# Nanobody substitutions against a DUF6922 protein

The target was a DUF6922 domain-containing protein from the Patescibacteria group.

Target sequence: MNKIKEKQNFKKTFPRIPENWQGILWSCNIKKLDWEKDKNYIIHQVLMYGDLNDIALLFKIYSKKEMREVFKKKPMKIYTPQTFNFIKKIILGIRDKSLSPEKYVKTLY

Starting nanobody, numbered sequentially along the chain: QVQLQESGGGLVQPGGSLRLSCAASGFTVSDYSMGWFRQAPGKEREFVAASFKIDGELNYADSVKGRFTISTDNAKNTVYLQMNSLNSGDTAVYYCAAQRVTLRGGSYRPLMQYWGQGTQVTVSS

The predicted pose of the binder on its target:
């Protein structure tokens, strides 16, 4: 079995980042992003700026375990308080109260 | 201190034009990806336009393509949004955003995002 073809088939549904995600991944050209190398950026931006359909697509690419690990270990300070709580509690099911909002929540002023 | 200050909003008739300004302090706009977003009452904030730091390319939401233009004046450390052919769907608070993005080992590494306080644009018939 050809390992290169297995990797391509495993990623065939989404071999490239969807074109309609350019507004979600707005600070980078999506044609130059890689699902594996840039997963921290992709996960956080889609969790904050994507709709529920975009988030559902994200779960087709990354496991819930991977998304929890990125969220916990590689915080990004881009969230509103409401979205932070929604993503943490509802989307990712993280019940650990030790996660500090200060590493995630952006104050607009 | 990093600050983004939007200005240039106001009341405009349908079909009219308006130019928004975003003056940046505490960083150099040419080192950042710069973007414009908007939020109408009761709606989520939506992407409008961006200038990518890494490759210098521009991007626009489909709803504004051909009508809006993002640009920068590095001497004034200011980002603009030229809005033409305005319609009632363009009524919103417009926000300027900045995000520093670097490449590290071929991987994009986003850093802190900064947001302005917004400027109101109202298109009334």
């Amino acid at each position: 079995m050809n390992k290169i073809k297995e990797k391509q088939n495993f990623k065939k549904t989404f071999p490239r980042i969807p074109e309609n995600w350019q507004g979600i991944l707005w600070s980078c050209n999506i044609k130059k992003l890689d699902w594996e190398k840039d997963k921290n950026y992709i996960i956080h931006q889609v969790l904050m700026y994507g709709d529920l359909n975009d988030i559902a697509l994200l779960f087709k690419i990354y496991s819930k375990k991977e998304m929890r690990e990125v969220f916990k270990k590689k915080p990004m300070k881009i969230y509103t308080p409401q979205t932070f709580n929604f993503i943490k509690k509802i989307i990712l099911g993280i019940r650990d109260k030790s996660l500090s909002p200060e590493k995630y929540v952006k104050t607009l002023y | 201190q990093v600050q983004l200050q939007e200005s240039g909003g106001g009341l405009v008739q349908p079909g009219g034009s308006l130019r928004l300004s975003c003056a940046a302090s505490g960083f150099t706009v040419s080192d950042y990806s710069m973007g414009w977003f908007r939020q109408a009452p009761g709606k989520e904030r939506e992407f409008v336009a961006a200038s990518f730091k890494i490759d210098g390319e521009l991007n626009y939401a489909d709803s504004v393509k051909g009508r809006f233009t993002i640009s920068t004046d590095n001497a004034k450390n200011t980002v603009y949004l030229q809005m033409n052919s305005l319609n009632s769907g363009d009524t919103a608070v417009y926000y300027c955003a900045a995000q520093r993005v670097t490449l590290r080992g071929g991987s994009y590494r986003p850093l802190m995002q900064y947001w302005g306080q917004g400027t109101q644009v109202t298109v009334s018939s």

All structures and binding effects here were computed rather than measured, and would need testing at the bench.

## Mutant 1

Relative to the starting design, our first reference, changing glutamine 99 to leucine weakened the predicted interaction. In CDR3, Gln99 had rested against target Trp26 and Ser27 and hydrogen-bonded to the serine. Leucine cannot make that bond, which may explain why the mutant could not be placed reliably. The glutamine stayed.

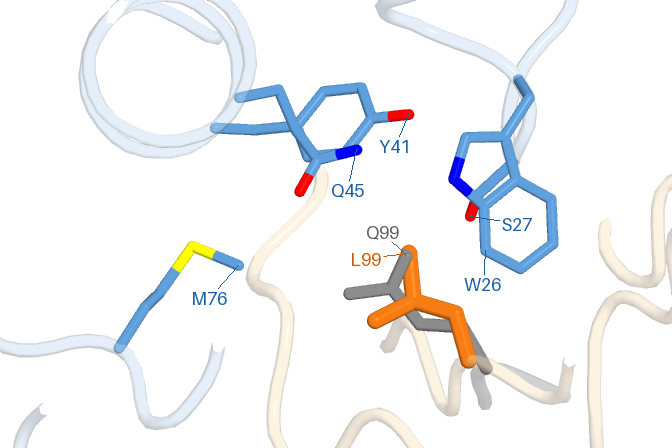
Glutamine 99 to leucine near target Trp26 and Ser27, with the old side chain gray, the new one orange and target residues blue. Dashes in these pictures mark polar contacts in a single prediction; only those that persist from model to model count as bonds in the text.

## Mutant 2

For serine 33 to arginine plus glutamine 113 to isoleucine, the predicted outcome was a loss of affinity. Ser33 in CDR1 had hydrogen-bonded to the backbone of target Ser27, while Gln113 in CDR3 touched target Trp26 and Ile78 and bonded to Gln45 and Tyr49. No convincing binding mode emerged. Arginine's bulk or isoleucine's lack of polar groups could have been responsible, and neither was kept.

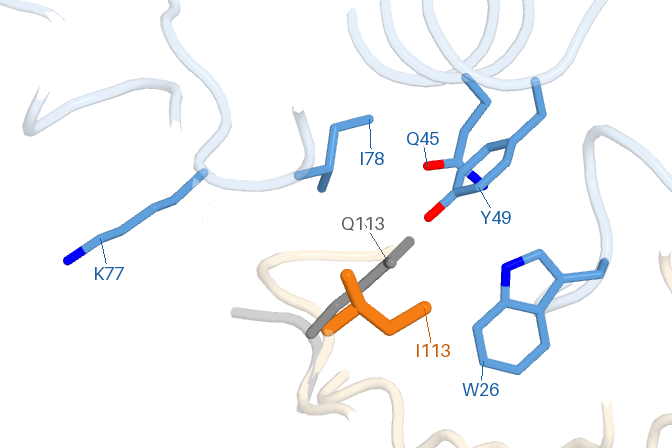
Glutamine 113 to isoleucine, overlaid on the reference pose near target Trp26, Gln45, Tyr49 and Ile78.

## Mutant 3

As I read it, phenylalanine 52 to isoleucine was a gain for predicted binding. This CDR2 side chain gave up target Gln22 and Trp26 but still lay along Ser27, Cys28 and Asn29. A compact hydrophobic group may fit that loop more comfortably than a ring. This became the reference.

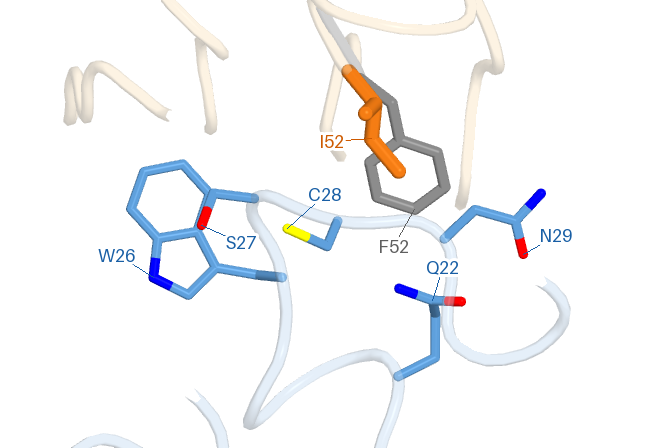
Phenylalanine 52 to isoleucine beside target Gln22 and the Trp26–Asn29 loop.

## Mutant 4

With tyrosine 114 to phenylalanine, the modelled complex seemed about as tightly bound as the reference. Neither ring at this CDR3 position touched the target consistently, so the hydroxyl presumably had little to contribute. Tyrosine was retained.

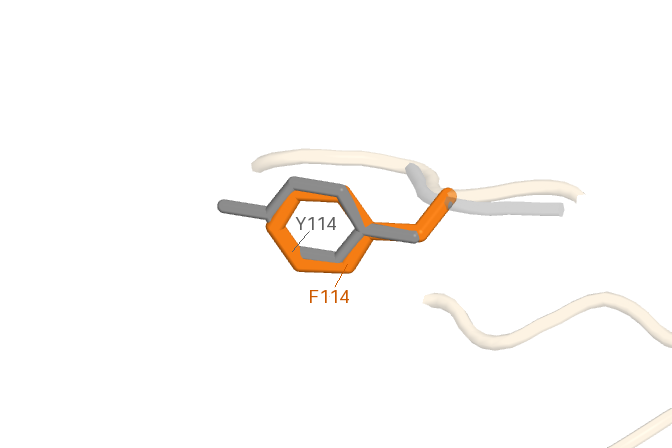
Tyrosine 114 to phenylalanine, with no target residue close enough to draw.

## Mutant 5

Compared with the reference, alanine 98 to phenylalanine strengthened the predicted interaction. Both side chains only grazed target Trp26, but the nanobody's Val2, Leu4 and Tyr114 now gathered against target Tyr109. I suspect that the larger residue at the base of CDR3 acted indirectly, by repositioning its neighbours. Phe98 was carried forward.

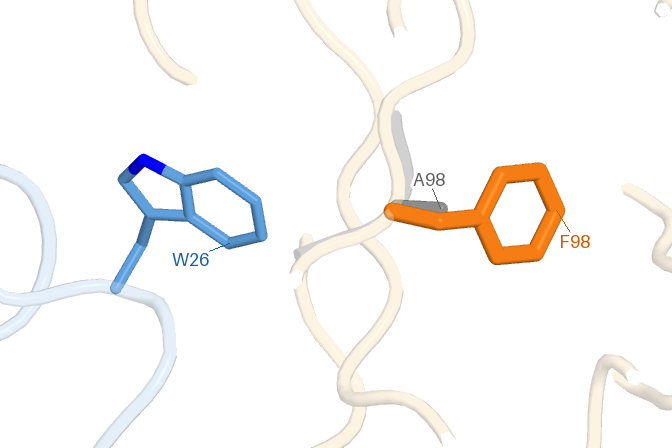
Alanine 98 to phenylalanine near target Trp26.

## Mutant 6

For isoleucine 52 to glutamate, the prediction was a large loss of affinity. Glutamate held on to target Cys28 but let go of Ser27 and Asn29. Farther away, the nanobody's Val2 and Leu4 left target Tyr109, and its Ala97 left Trp26. A carboxylate is costly to shield from water and probably suited this packing site poorly. Ile52 stayed.

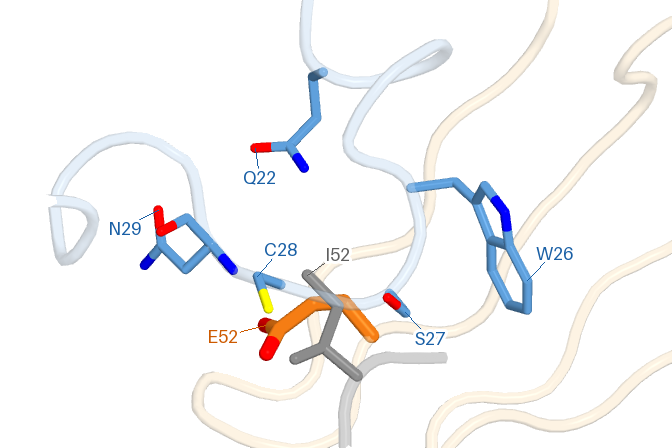
Isoleucine 52 to glutamate beside target Ser27, Cys28 and Asn29.

## Mutant 7

To my eye, isoleucine 52 to tyrosine was a major loss for predicted binding. Isoleucine had nestled against target Ser27 through Asn29, whereas tyrosine left the nanobody's placement uncertain. Given the earlier phenylalanine, I inferred that rings fitted less well here and that a polar tip added to the difficulty. The reference stood.

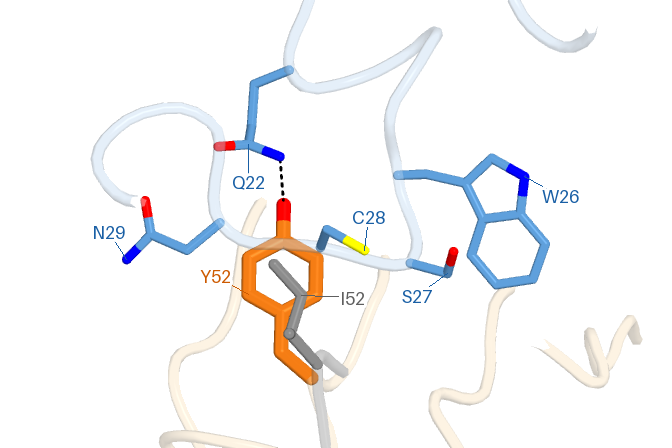
Isoleucine 52 to tyrosine beside the target's Trp26–Asn29 loop.

## Mutant 8

With aspartate 55 to glycine and tyrosine 114 to glutamine, the modelled complex seemed far more loosely bound. In CDR2, glycine gave up a hydrogen bond to target Asn29 and a salt bridge to Lys32. Gln114 lay against target Lys106 instead of Tyr109, which also lost the nanobody's Leu4. Either substitution could have done the damage, and both were dropped.

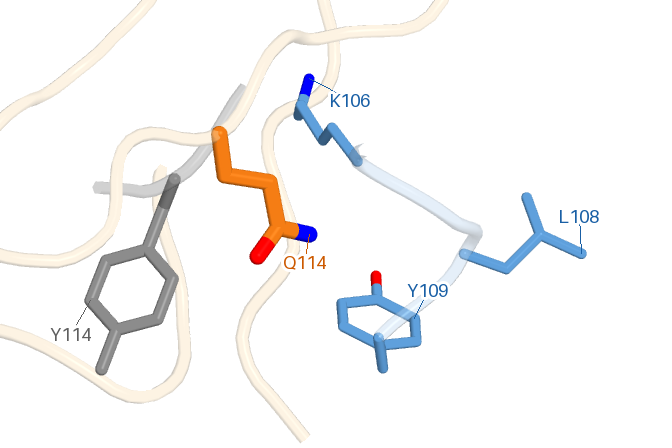
Tyrosine 114 to glutamine near target Lys106, Leu108 and Tyr109.

## Mutant 9

Against the reference, tyrosine 108 to tryptophan made the predicted interaction much weaker. Tyr108 in CDR3 had sat among target Cys28, Lys32, Leu33 and Asp38, its backbone hydrogen-bonded to the aspartate. The mutant yielded no trustworthy arrangement, perhaps because the indole was too large for that niche. Tyrosine remained.

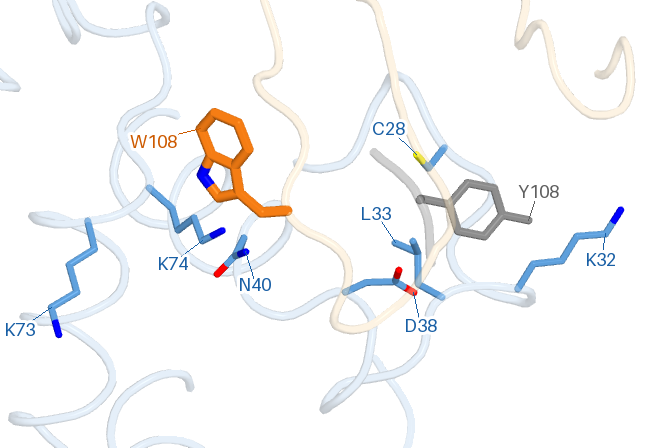
Tyrosine 108 to tryptophan, overlaid on the reference pose among target Cys28, Lys32, Leu33 and Asp38.

## Mutant 10

For serine 33 to glutamine with tyrosine 108 to phenylalanine, the computed result was lower affinity. Gln33 still touched target Ser27 but lacked the bond to its backbone. Phe108 kept most of the tyrosine's contacts, though it no longer packed against target Asp38. The nanobody's Asp55 also lost its bond to target Asn29 while settling against Lys32. The missing hydrogen bonds offered a plausible explanation, but I could not separate the substitutions. Neither was adopted.

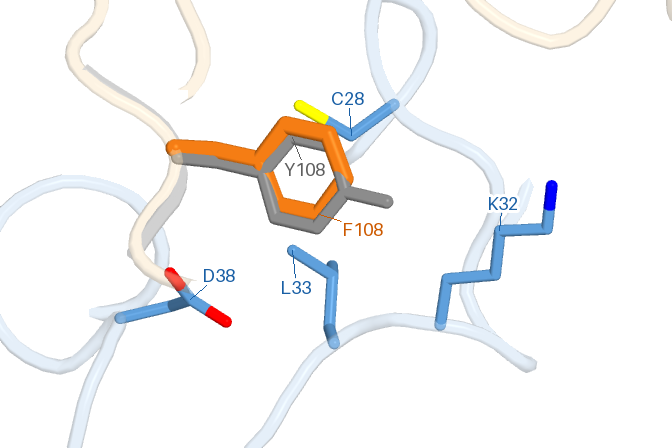
Tyrosine 108 to phenylalanine among target Cys28, Lys32, Leu33 and Asp38.

## Mutant 11

The way I see it, tyrosine 114 to methionine was a severe loss for predicted binding. The tyrosine had leaned on target Tyr109, and with methionine no dependable pose was found. A flexible hydrophobic chain apparently could not stand in for the flat ring. The reference was unchanged.

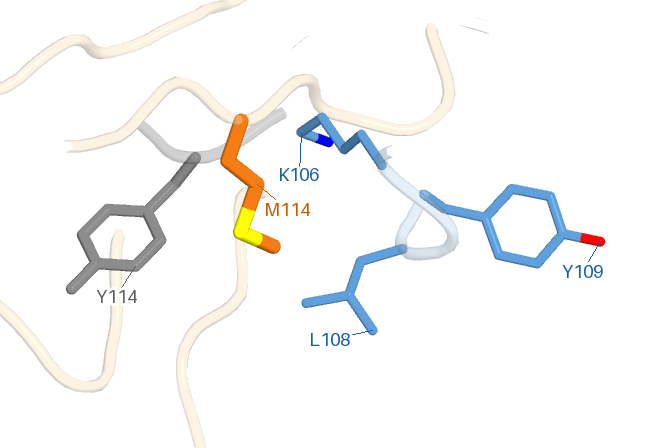
Tyrosine 114 to methionine near target Lys106, Leu108 and Tyr109.

## Mutant 12

With tyrosine 114 to arginine, the modelled complex seemed much less tightly bound. Arginine lay against target Leu108 rather than Tyr109, and the nanobody's Val2 and Leu4 lost Tyr109 too. Its Gln113 gained packing on target Tyr49, and its Arg45 moved away from the like-charged target Lys106, but these changes apparently did not compensate. Tyr114 stayed.

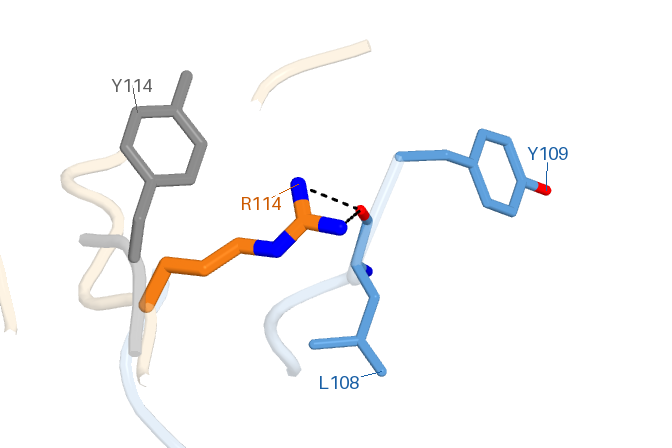
Tyrosine 114 to arginine near target Leu108 and Tyr109, with the earlier nanobody overlaid on the new pose.

## Mutant 13

Relative to the reference, glycine 35 to valine made the predicted interaction stronger. Glycine in CDR1 had hardly reached target Trp26, whereas valine packed against it, probably filling a gap beside the indole. In the framework, Phe37 gained target Tyr49, and Arg45 left target Lys106 and bonded to the backbone of Met48. The nanobody lost Ala97's contact with target Trp26 and Gln117's backbone bond to target Tyr109, yet this became the reference.

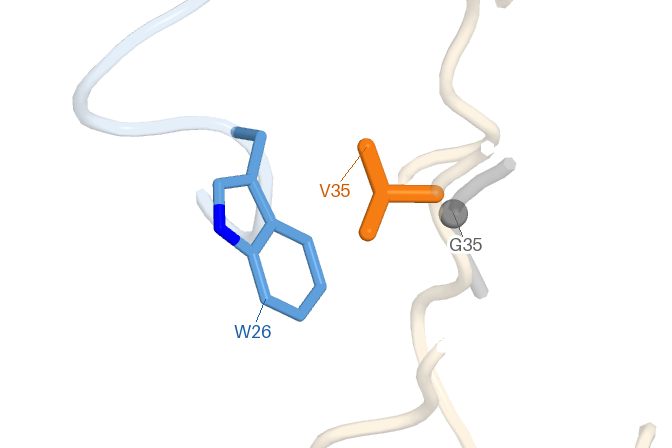
Glycine 35 to valine beside target Trp26.

## Mutant 14

For tyrosine 114 to phenylalanine in this newer background, the prediction was essentially unchanged affinity. This time both rings lay against target Tyr109. Together with the glutamine, methionine and arginine mutants, this suggested that the ring mattered and its hydroxyl did not. Tyrosine was kept.

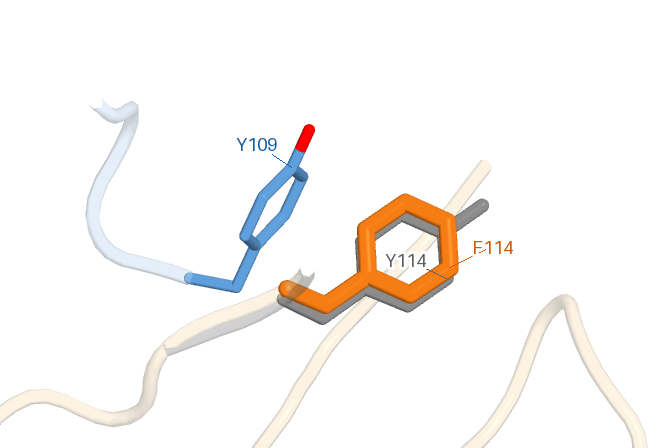
Tyrosine 114 to phenylalanine beside target Tyr109.

## Mutant 15

On my reading, proline 110 to leucine with leucine 111 to glycine was a gain for predicted binding. Leu110 kept target Tyr41 but lost Met76, and position 111 made no lasting contact before or after. Nearby in CDR3, Ser107 lost its bond to target Lys37, and Tyr108 released target Asp38. Meanwhile, the nanobody's Arg45, Asp55 and Ala97 gained packing on target Met48, Lys32 and Trp26, respectively. A more flexible CDR3 may have let the nanobody settle better, although neither substitution could be credited alone. Both were carried forward.

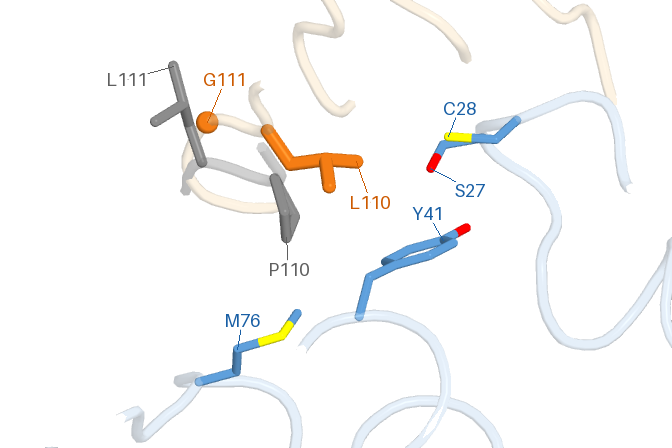
Proline 110 to leucine and leucine 111 to glycine near target Tyr41 and Met76.

## Mutant 16

With methionine 34 to leucine and alanine 97 to serine, the modelled complex seemed far looser. Position 34 in CDR1 only brushed target Trp26 either way, but Ser97 in CDR3 largely lost alanine's packing against it. The nanobody's Trp115, Asp55 and Gln117 also lost packing on target Trp26, Lys32 and Leu108, respectively. A hydroxyl may have been unwelcome beside the indole, or leucine may have disturbed the nanobody's core. Both were discarded.

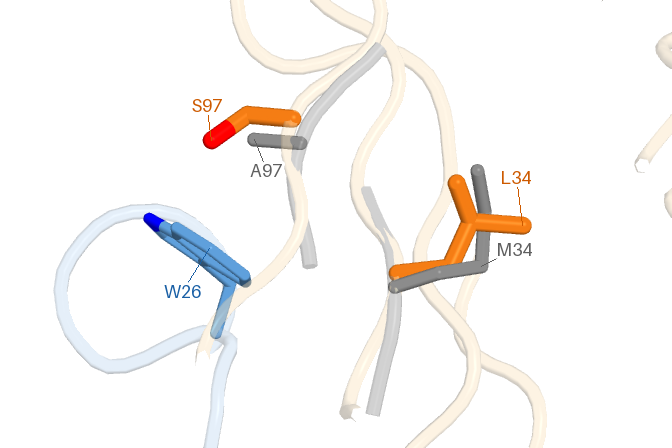
Methionine 34 to leucine and alanine 97 to serine near target Trp26.

## What this target wanted

The best design was mutant 15, carrying Val35, Ile52, Phe98, Leu110 and Gly111. Its interface was modelled with confidence, and its predicted binding was far better than the starting nanobody's.

Final sequence: QVQLQESGGGLVQPGGSLRLSCAASGFTVSDYSMVWFRQAPGKEREFVAASIKIDGELNYADSVKGRFTISTDNAKNTVYLQMNSLNSGDTAVYYCAFQRVTLRGGSYRLGMQYWGQGTQVTVSS

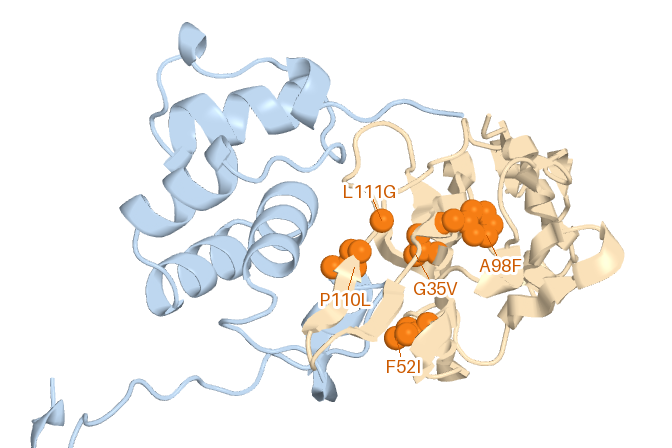
The final complex, with the target pale blue, the nanobody pale orange and side chains that differ from the start as orange spheres.

The predictions favored a snug, mostly nonpolar surround for target Trp26, supplied by the nanobody's Val35, Phe37, Ala97 and Trp115. Along target Ser27 to Asn29, they favored compact, hydrophobic Ile52 and the hydrogen bond from Gln99. The nanobody's Ser33, Asp55 and Gln113 also made polar contacts that looked worth keeping, although each was changed only in double mutants.

At target Tyr109, the predictions favored an aromatic ring at nanobody position 114, accompanied by Val2 and Leu4 and apparently helped indirectly by Phe98. They also favored Tyr108 against target Cys28, Lys32 and Leu33, and Leu110 and Gly111 as a pair. The nanobody substitutions they argued against were glutamate or a ring at 52, leucine at 99, tryptophan at 108, and the non-aromatic side chains tried at 114.